Student: What are the two sequences?

Tutor: The target is 7,8-dihydroneopterin aldolase from Bacilli: MDKIYLNQLAFYGYHGVLKEENELGQTFMVDLELLLDLKKAGVSDQVTDSIHYGEVYQKVKEIVEGKPVALIEALAEKIASELITQYDKLCACKVKVIKPNPPIAGHYQSVAVEIYREKTDYE

The starting design is an 82-residue minibinder: GRSVVELLEAIVAVHERALRENGPDQVIEVALEHHRRKLAEWRALGEDEAEQRRLRRIYLEKIPDPERYAERLAAAYRRQLQ

The two are predicted to dock like this:
């Protein structure tokens, strides 16, 4: 299946289970893979035959900058659900949400979750 | 204690220094843009004391110790960029 990639989308949010995360906020990053057939758009040269990735950016921005959630798993799920339900052409998506500098003890550069969702996951 | 504007100015200064000392960093740039926007919102309130008191209360519910917050951000960014 063909893909559109949106890499390293970055937004400031207050998600997390820790009081510091909810009070201070942090930058979150999102990587997306949008799975759809791109042949028609490639032949027609019409954005209406594809998915407008500027629109996708704004939808993800609204979710990540919106109401805080406790888990980045929930954040990833909200993003996947929004994209799958809003774009009829989208067959599946992969959503990776990254905390680049989480306030946790240890020697981590980042923490991330990655989920895969198909249109049938929301029927 | 410090006004919300003064605390946001300190927070912005921490992020600006991190970029000056260590070069471009998307994580820091996103945080800097966020805090600059908040600072502009608070400055736009001007001398409206009633509205300033209302928004100050809301802001301090999210960041009850902004000086400690600024210190922790500075420490975190120095570790990340070394």
């Amino acid at each position: 299946m063909d893909k559109i990639y949106l890499n390293q989308l970055a937004f400031y949010g207050y998600h997390g289970v820790l009081k510091e995360e909810n009070e201070l906020g942090q930058t979150f990053m999102v990587d997306l893979e949008l799975l759809l057939d791109l042949k028609k758009a490639g032949v027609s040269d019409q954005v209406t035959d594809s998915i407008h990735y500027g629109e996708v950016y704004q939808k993800v921005k609204e979710i990540v900058e919106g109401k805080p959630v406790a888990l980045i798993e929930a954040l990833a799920e909200k993003i996947a659900s929004e994209l799958i339900t809003q774009y009829d052409k989208l067959c599946a998506c992969k959503v990776k949400v990254i905390k680049p500098n989480p306030p946790i003890a240890g020697h981590y550069q980042s923490v991330a979750v990655e989920i895969y969702r198909e249109k049938t996951d929301y029927e | 204690g410090r006004s919300v504007v003064e605390l946001l100015e300190a927070i912005v200064a921490v992020h600006e220094r991190a970029l000056r000392e260590n070069g471009p960093d998307q994580v820091i740039e996103v945080a800097l843009e966020h805090h600059r926007r908040k600072l502009a919102e608070w400055r736009a309130l001007g001398e409206d004391e009633a509205e300033q008191r209302r928004l100050r209360r809301i802001y301090l519910e999210k960041i009850p110790d902004p000086e400690r917050y600024a210190e922790r951000l500075a420490a975190a960014y120095r570790r990340q960029l070394q």

Student: Where is the site?

Tutor: It spans the target's strand residues Ala10, Phe11, Tyr12, Thr27 and Met29, helical Lys19, Glu20, Glu23 and Leu24, and loop residues including Gln8, Tyr14, Pro100 and Asn101. Binder helices 2 and 4 make the initial contacts. All structures and binding effects here are computed rather than measured.

Student: What does Ala31Glu/Gln80Tyr do to the binder?

Tutor: It is expected to hurt. Ala31 in helix 2 rests against the target's Tyr12, and Gln80 in helix 4 hydrogen-bonds to its Asn101. With both replaced, no reliable pose emerges, and neither substitution can be singled out.

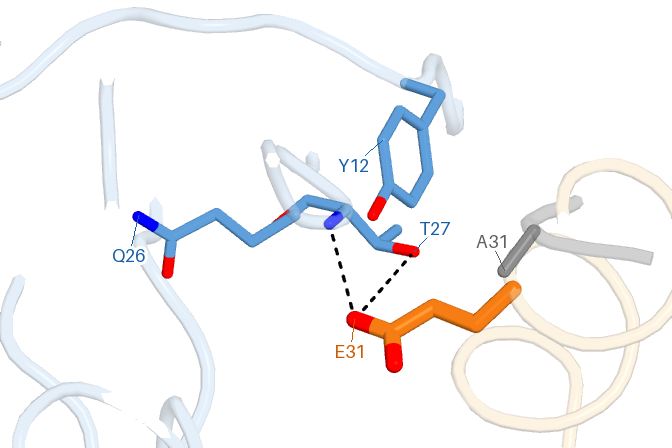
Ala31Glu is shown with the old side chain gray, the new one orange, and target Tyr12, Gln26 and Thr27 blue. Here and below, any dashes link polar atoms that lie close in one sampled model; the description keeps to bonds found in a majority of the models.

Student: And Ala31Met alone?

Tutor: Computed binding goes down, again without a dependable pose. Methionine is hydrophobic but much longer than alanine, so space beside the target's Tyr12 is probably tight.

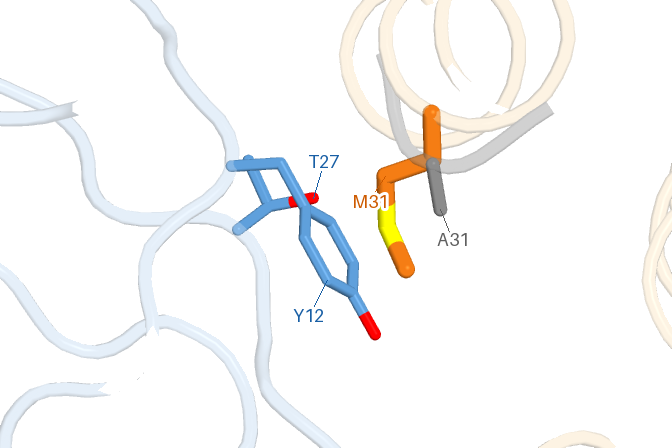
Ala31Met is laid onto the earlier pose beside target Tyr12 and Thr27.

Student: What about Ala31Glu/Tyr69Leu?

Tutor: The calculation disfavors it and cannot place the binder confidently. Leucine lacks the hydroxyl of helix 4's Tyr69, which hydrogen-bonds to target Tyr12 and the Leu24 backbone, but glutamate crowding position 31 could be enough.

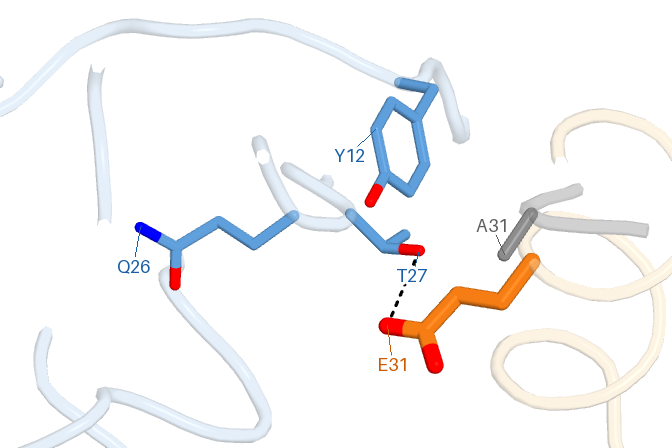
Ala31Glu is shown near target Tyr12, Gln26 and Thr27.

Student: How does Val30Ala/Ala31Val fare?

Tutor: The modelled interaction gets weaker, and the pose is uncertain. Val30 in helix 2 lies across target Ala10, Phe11, Tyr12 and Thr27. Shrinking it may leave a gap, while enlarging its neighbor may cause crowding.

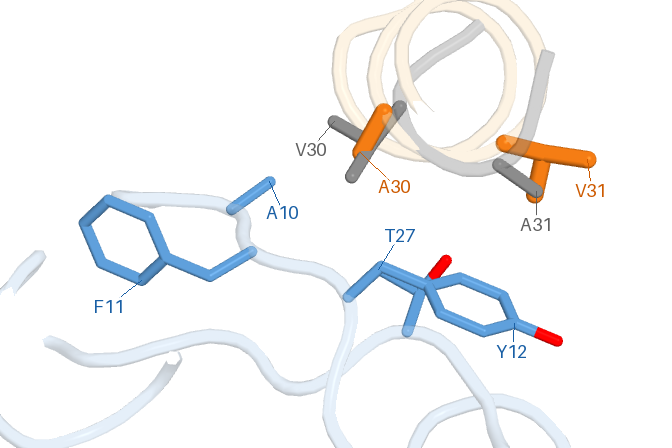
Val30Ala/Ala31Val is shown with target Ala10, Phe11, Tyr12 and Thr27.

Student: What happens with Tyr69Arg?

Tutor: Computed binding is about level, so the parent sequence stays as it began. The pose shifts, and arginine still leans on the target's Leu24 without either of tyrosine's hydrogen bonds. Those bonds therefore seem dispensable.

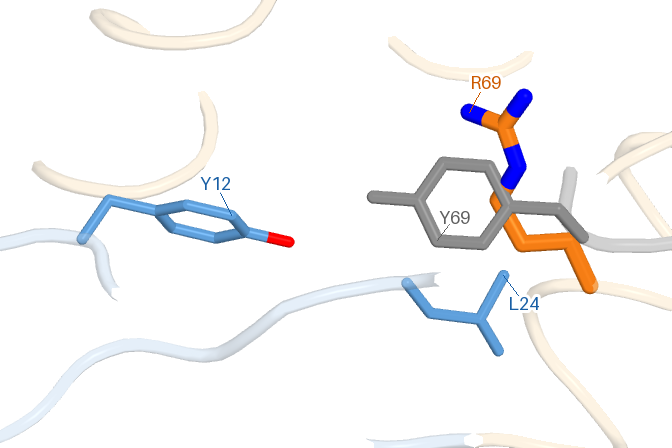
Tyr69Arg is shown beside target Tyr12 and Leu24.

Student: And Val27Thr/His34Leu?

Tutor: That pair is disfavored, with no trustworthy pose. In helix 2, Val27 nestles against target Thr27 and Pro100, while His34 touches Tyr12 and hydrogen-bonds to Tyr14. Threonine adds polarity and leucine cannot make histidine's bond, so either could matter.

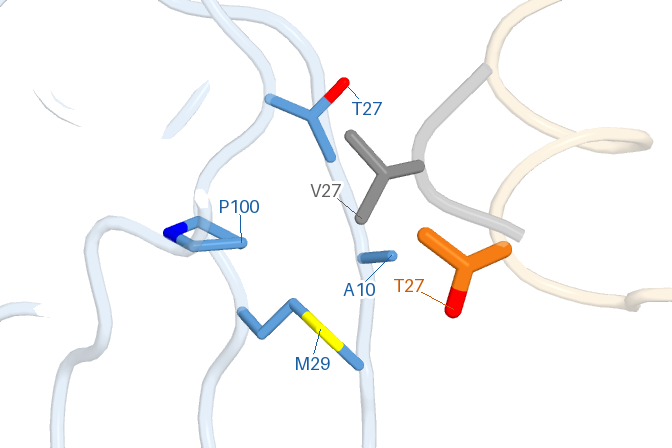
Val27Thr is laid onto the earlier pose near target Ala10, Thr27, Met29 and Pro100.

Student: What comes of Glu49Asp/Ala76Ser?

Tutor: Computed binding goes up, and this becomes the parent sequence. Position 76 in helix 4 goes from no consistent contact to a hydrogen bond with the target's Asn101, and the pose shifts. Loop residue 49 has no steady contact before or after. Serine's hydroxyl is the likelier cause, though this step doesn't isolate it.

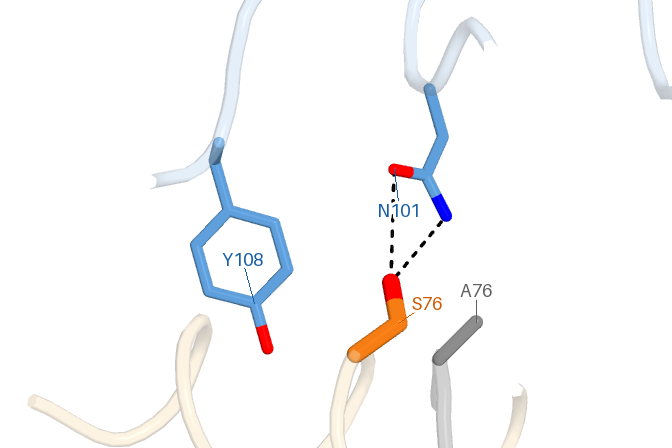
Ala76Ser is shown near target Asn101 and Tyr108.

Student: What about Gln26Tyr/Ser76Asp?

Tutor: It is expected to hurt badly, and no convincing pose remains. The binder's Gln26 in helix 2 hydrogen-bonds to the target's Gln8 backbone and touches Ala10, while Ser76 bonds to Asn101. A bulky ring and a new charge may disrupt both attachments, though their shares are unknown.

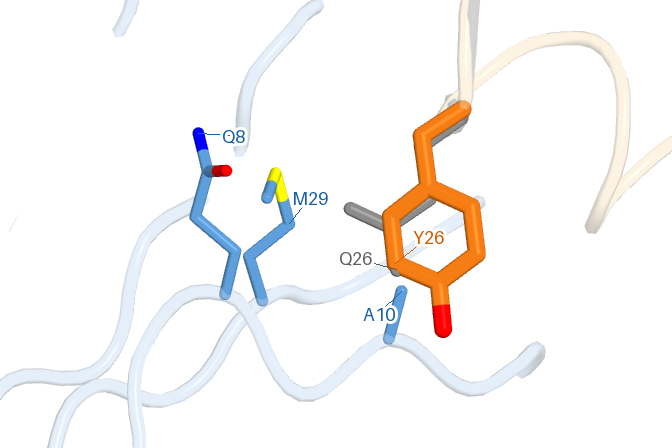
Gln26Tyr is shown with target Gln8, Ala10 and Met29.

Student: How about Gln80Arg?

Tutor: The modelled interaction gets stronger, and the substitution is kept. Gln80 has no steady contact in this parent, whereas the longer arginine grazes target Pro100 and Asn101. Binder Tyr69 also gains contact with Glu20 and binder Tyr77 with Asn101, while binder His35 leaves Tyr12. The benefit may come from this resettling.

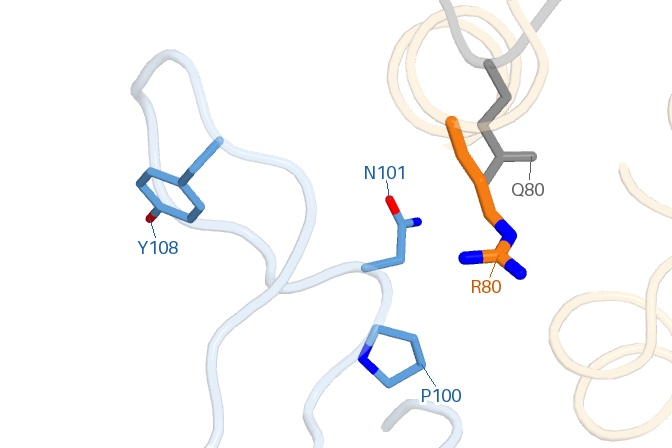
Gln80Arg is shown near target Pro100, Asn101 and Tyr108.

Student: And Val30Met?

Tutor: The calculation disfavors it. Methionine keeps target Ala10, Phe11 and Tyr12 but loses Thr27. The binder gains contacts through Ile11 and Tyr69, yet loses Gln26's hydrogen bond, Ala31's packing and Arg72's salt bridge to target Glu20. The longer chain seems to unseat helix 2.

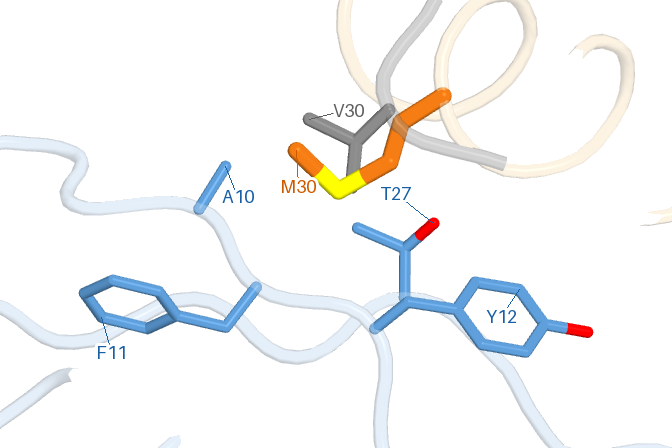
Val30Met is shown against target Ala10, Phe11, Tyr12 and Thr27.

Student: What does Val27Thr do by itself?

Tutor: Computed binding drops. The backbone hydrogen bond to target Thr27 survives, as does packing against Thr27 and Pro100, but contact with Met29 goes. Binder Pro64 leaves Glu20, although binder Arg80 settles against Asn101. A hydroxyl probably suits this largely nonpolar spot less than a methyl.

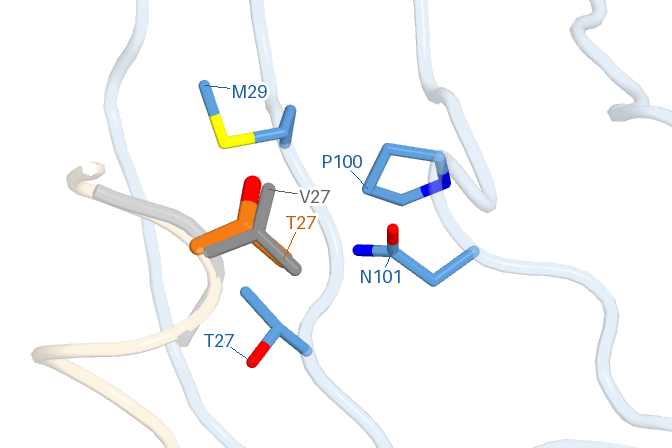
Val27Thr is shown among target Thr27, Met29, Pro100 and Asn101.

Student: What about Leu7Phe?

Tutor: It is expected to help, and it joins the parent sequence. Leu7 in helix 1 makes no lasting target contact, but phenylalanine reaches the target's Leu24. The larger ring plausibly buries more of that hydrophobic side chain.

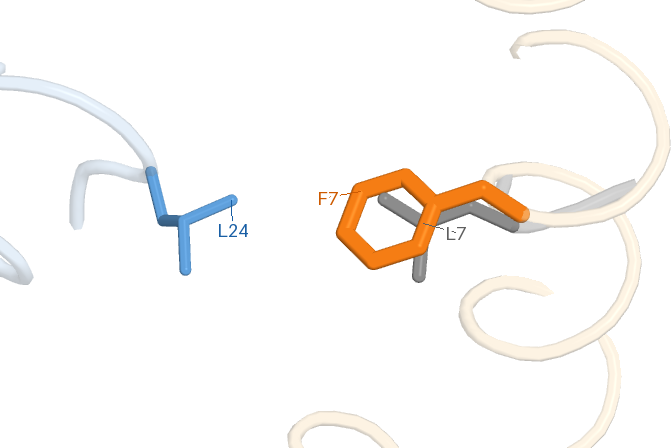
Leu7Phe is shown beside target Leu24.

Student: How does Val27Ala fare?

Tutor: The modelled interaction weakens. Alanine keeps the same target partners, Thr27 and Pro100. Elsewhere, binder His35 and Arg80 gain contacts, and binder Pro64 loses target Lys19. The contacts give no clear explanation, but together with the threonine result, this suggests both of valine's methyls are useful.

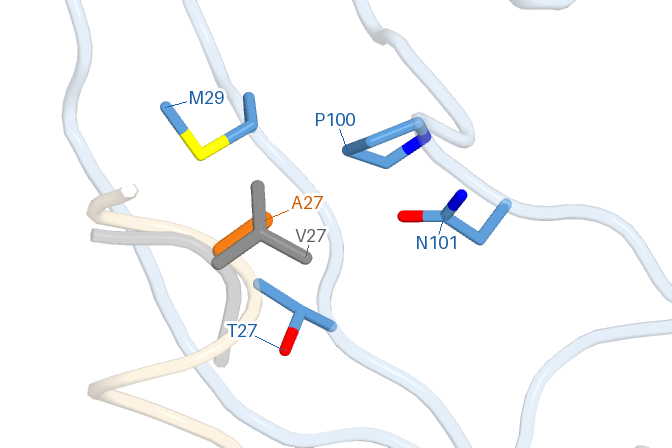
Val27Ala is shown among target Thr27, Met29, Pro100 and Asn101.

Student: And Arg79Asn?

Tutor: It is disfavored. Arg79 in helix 4 only brushes the target's Gln109, and the shorter asparagine has no steady contact. So small a loss hardly explains the result, and charge or helix stability may contribute.

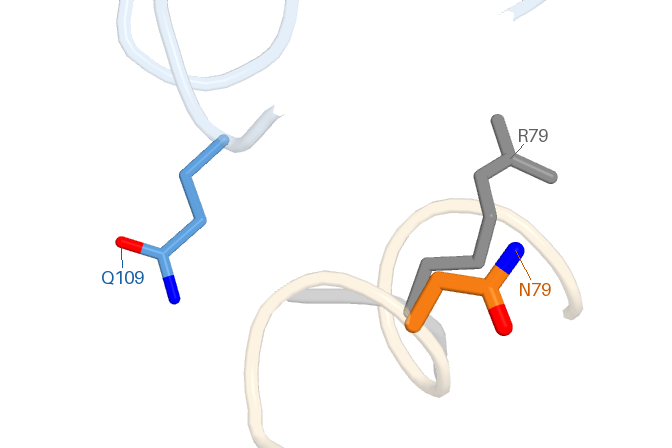
Arg79Asn is shown near target Gln109.

Student: What happens with Gln26Pro?

Tutor: Computed binding falls. Proline loses the hydrogen bond to the target's Gln8 backbone and scarcely meets Ala10, while binder Pro64 slips from target Lys19. Glutamine's reach and amide both appear useful here.

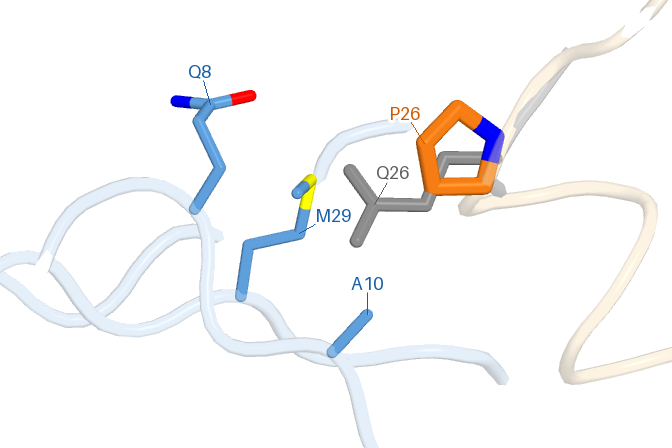
Gln26Pro is shown with target Gln8, Ala10 and Met29.

Student: What about Lys62Met?

Tutor: It is expected to hurt. Lys62 in helix 3 lies against the target's Glu23 and hydrogen-bonds through its own backbone to target Lys19. Methionine keeps the packing, but that bond and binder Pro64's contact with Lys19 disappear. A positive charge near Glu23 may help position this segment.

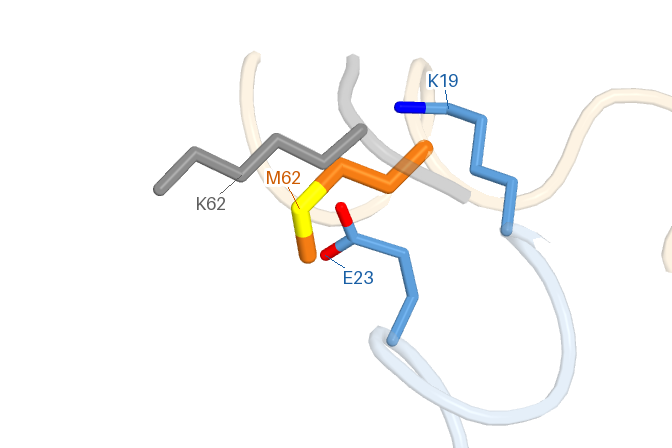
Lys62Met is shown near target Lys19 and Glu23.

Student: And Val30Ile?

Tutor: The modelled interaction gets weaker, although isoleucine touches the same target residues: Ala10, Phe11, Tyr12 and Thr27. The contacts don't explain it, but the methionine result also hints that there is little room beyond valine.

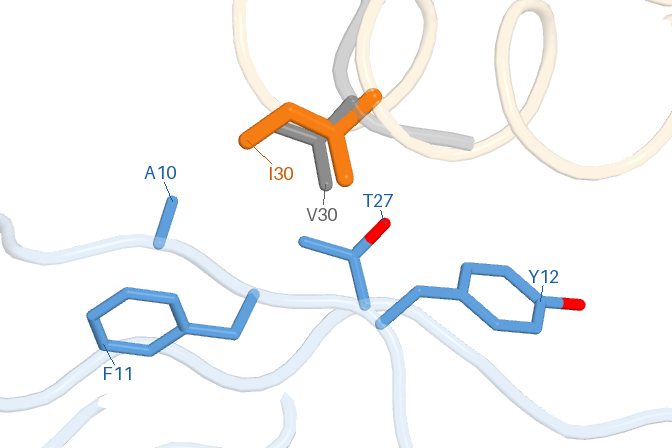
Val30Ile is shown against target Ala10, Phe11, Tyr12 and Thr27.

Student: Which design comes out best overall?

Tutor: The one carrying Leu7Phe/Glu49Asp/Ala76Ser/Gln80Arg, with a confidently modelled interface and much better predicted binding than the start: GRSVVEFLEAIVAVHERALRENGPDQVIEVALEHHRRKLAEWRALGEDDAEQRRLRRIYLEKIPDPERYAERLAASYRRRLQ

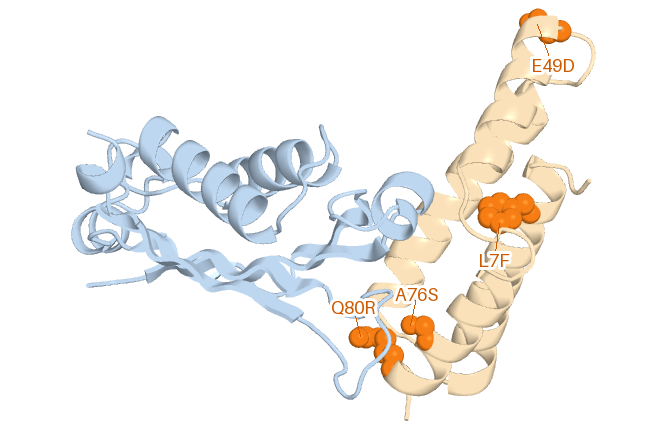
The final complex has the target pale blue, the binder pale orange, and side chains that differ from the start as orange spheres.

Student: So what does this target want from a binder?

Tutor: The predictions favor a close fit of helix 2 against the target's strands: Gln26 bonding to the Gln8 backbone, valines at 27 and 30, and a small Ala31 against Tyr12. Binder His34 and His35 supply hydrogen bonds to Tyr14 and Tyr12, though neither is tested alone.

Around that core, they favor hydrophobic cover for target Leu24, provided by binder Phe7, Ile63 and Tyr69. Binder Lys62 and Arg72 put positive charge near target Glu23 and Glu20. Binder Ser76 offers Asn101 a small hydrogen-bonding partner, with Tyr77 packed alongside, and long, basic arginines are preferred at 79 and 80 despite little direct contact.

The calculations argue against extra bulk at binder positions 30 and 31, a smaller or more polar residue at 27, proline at 26, and trading the charged side chains at 62 and 79 for methionine and asparagine.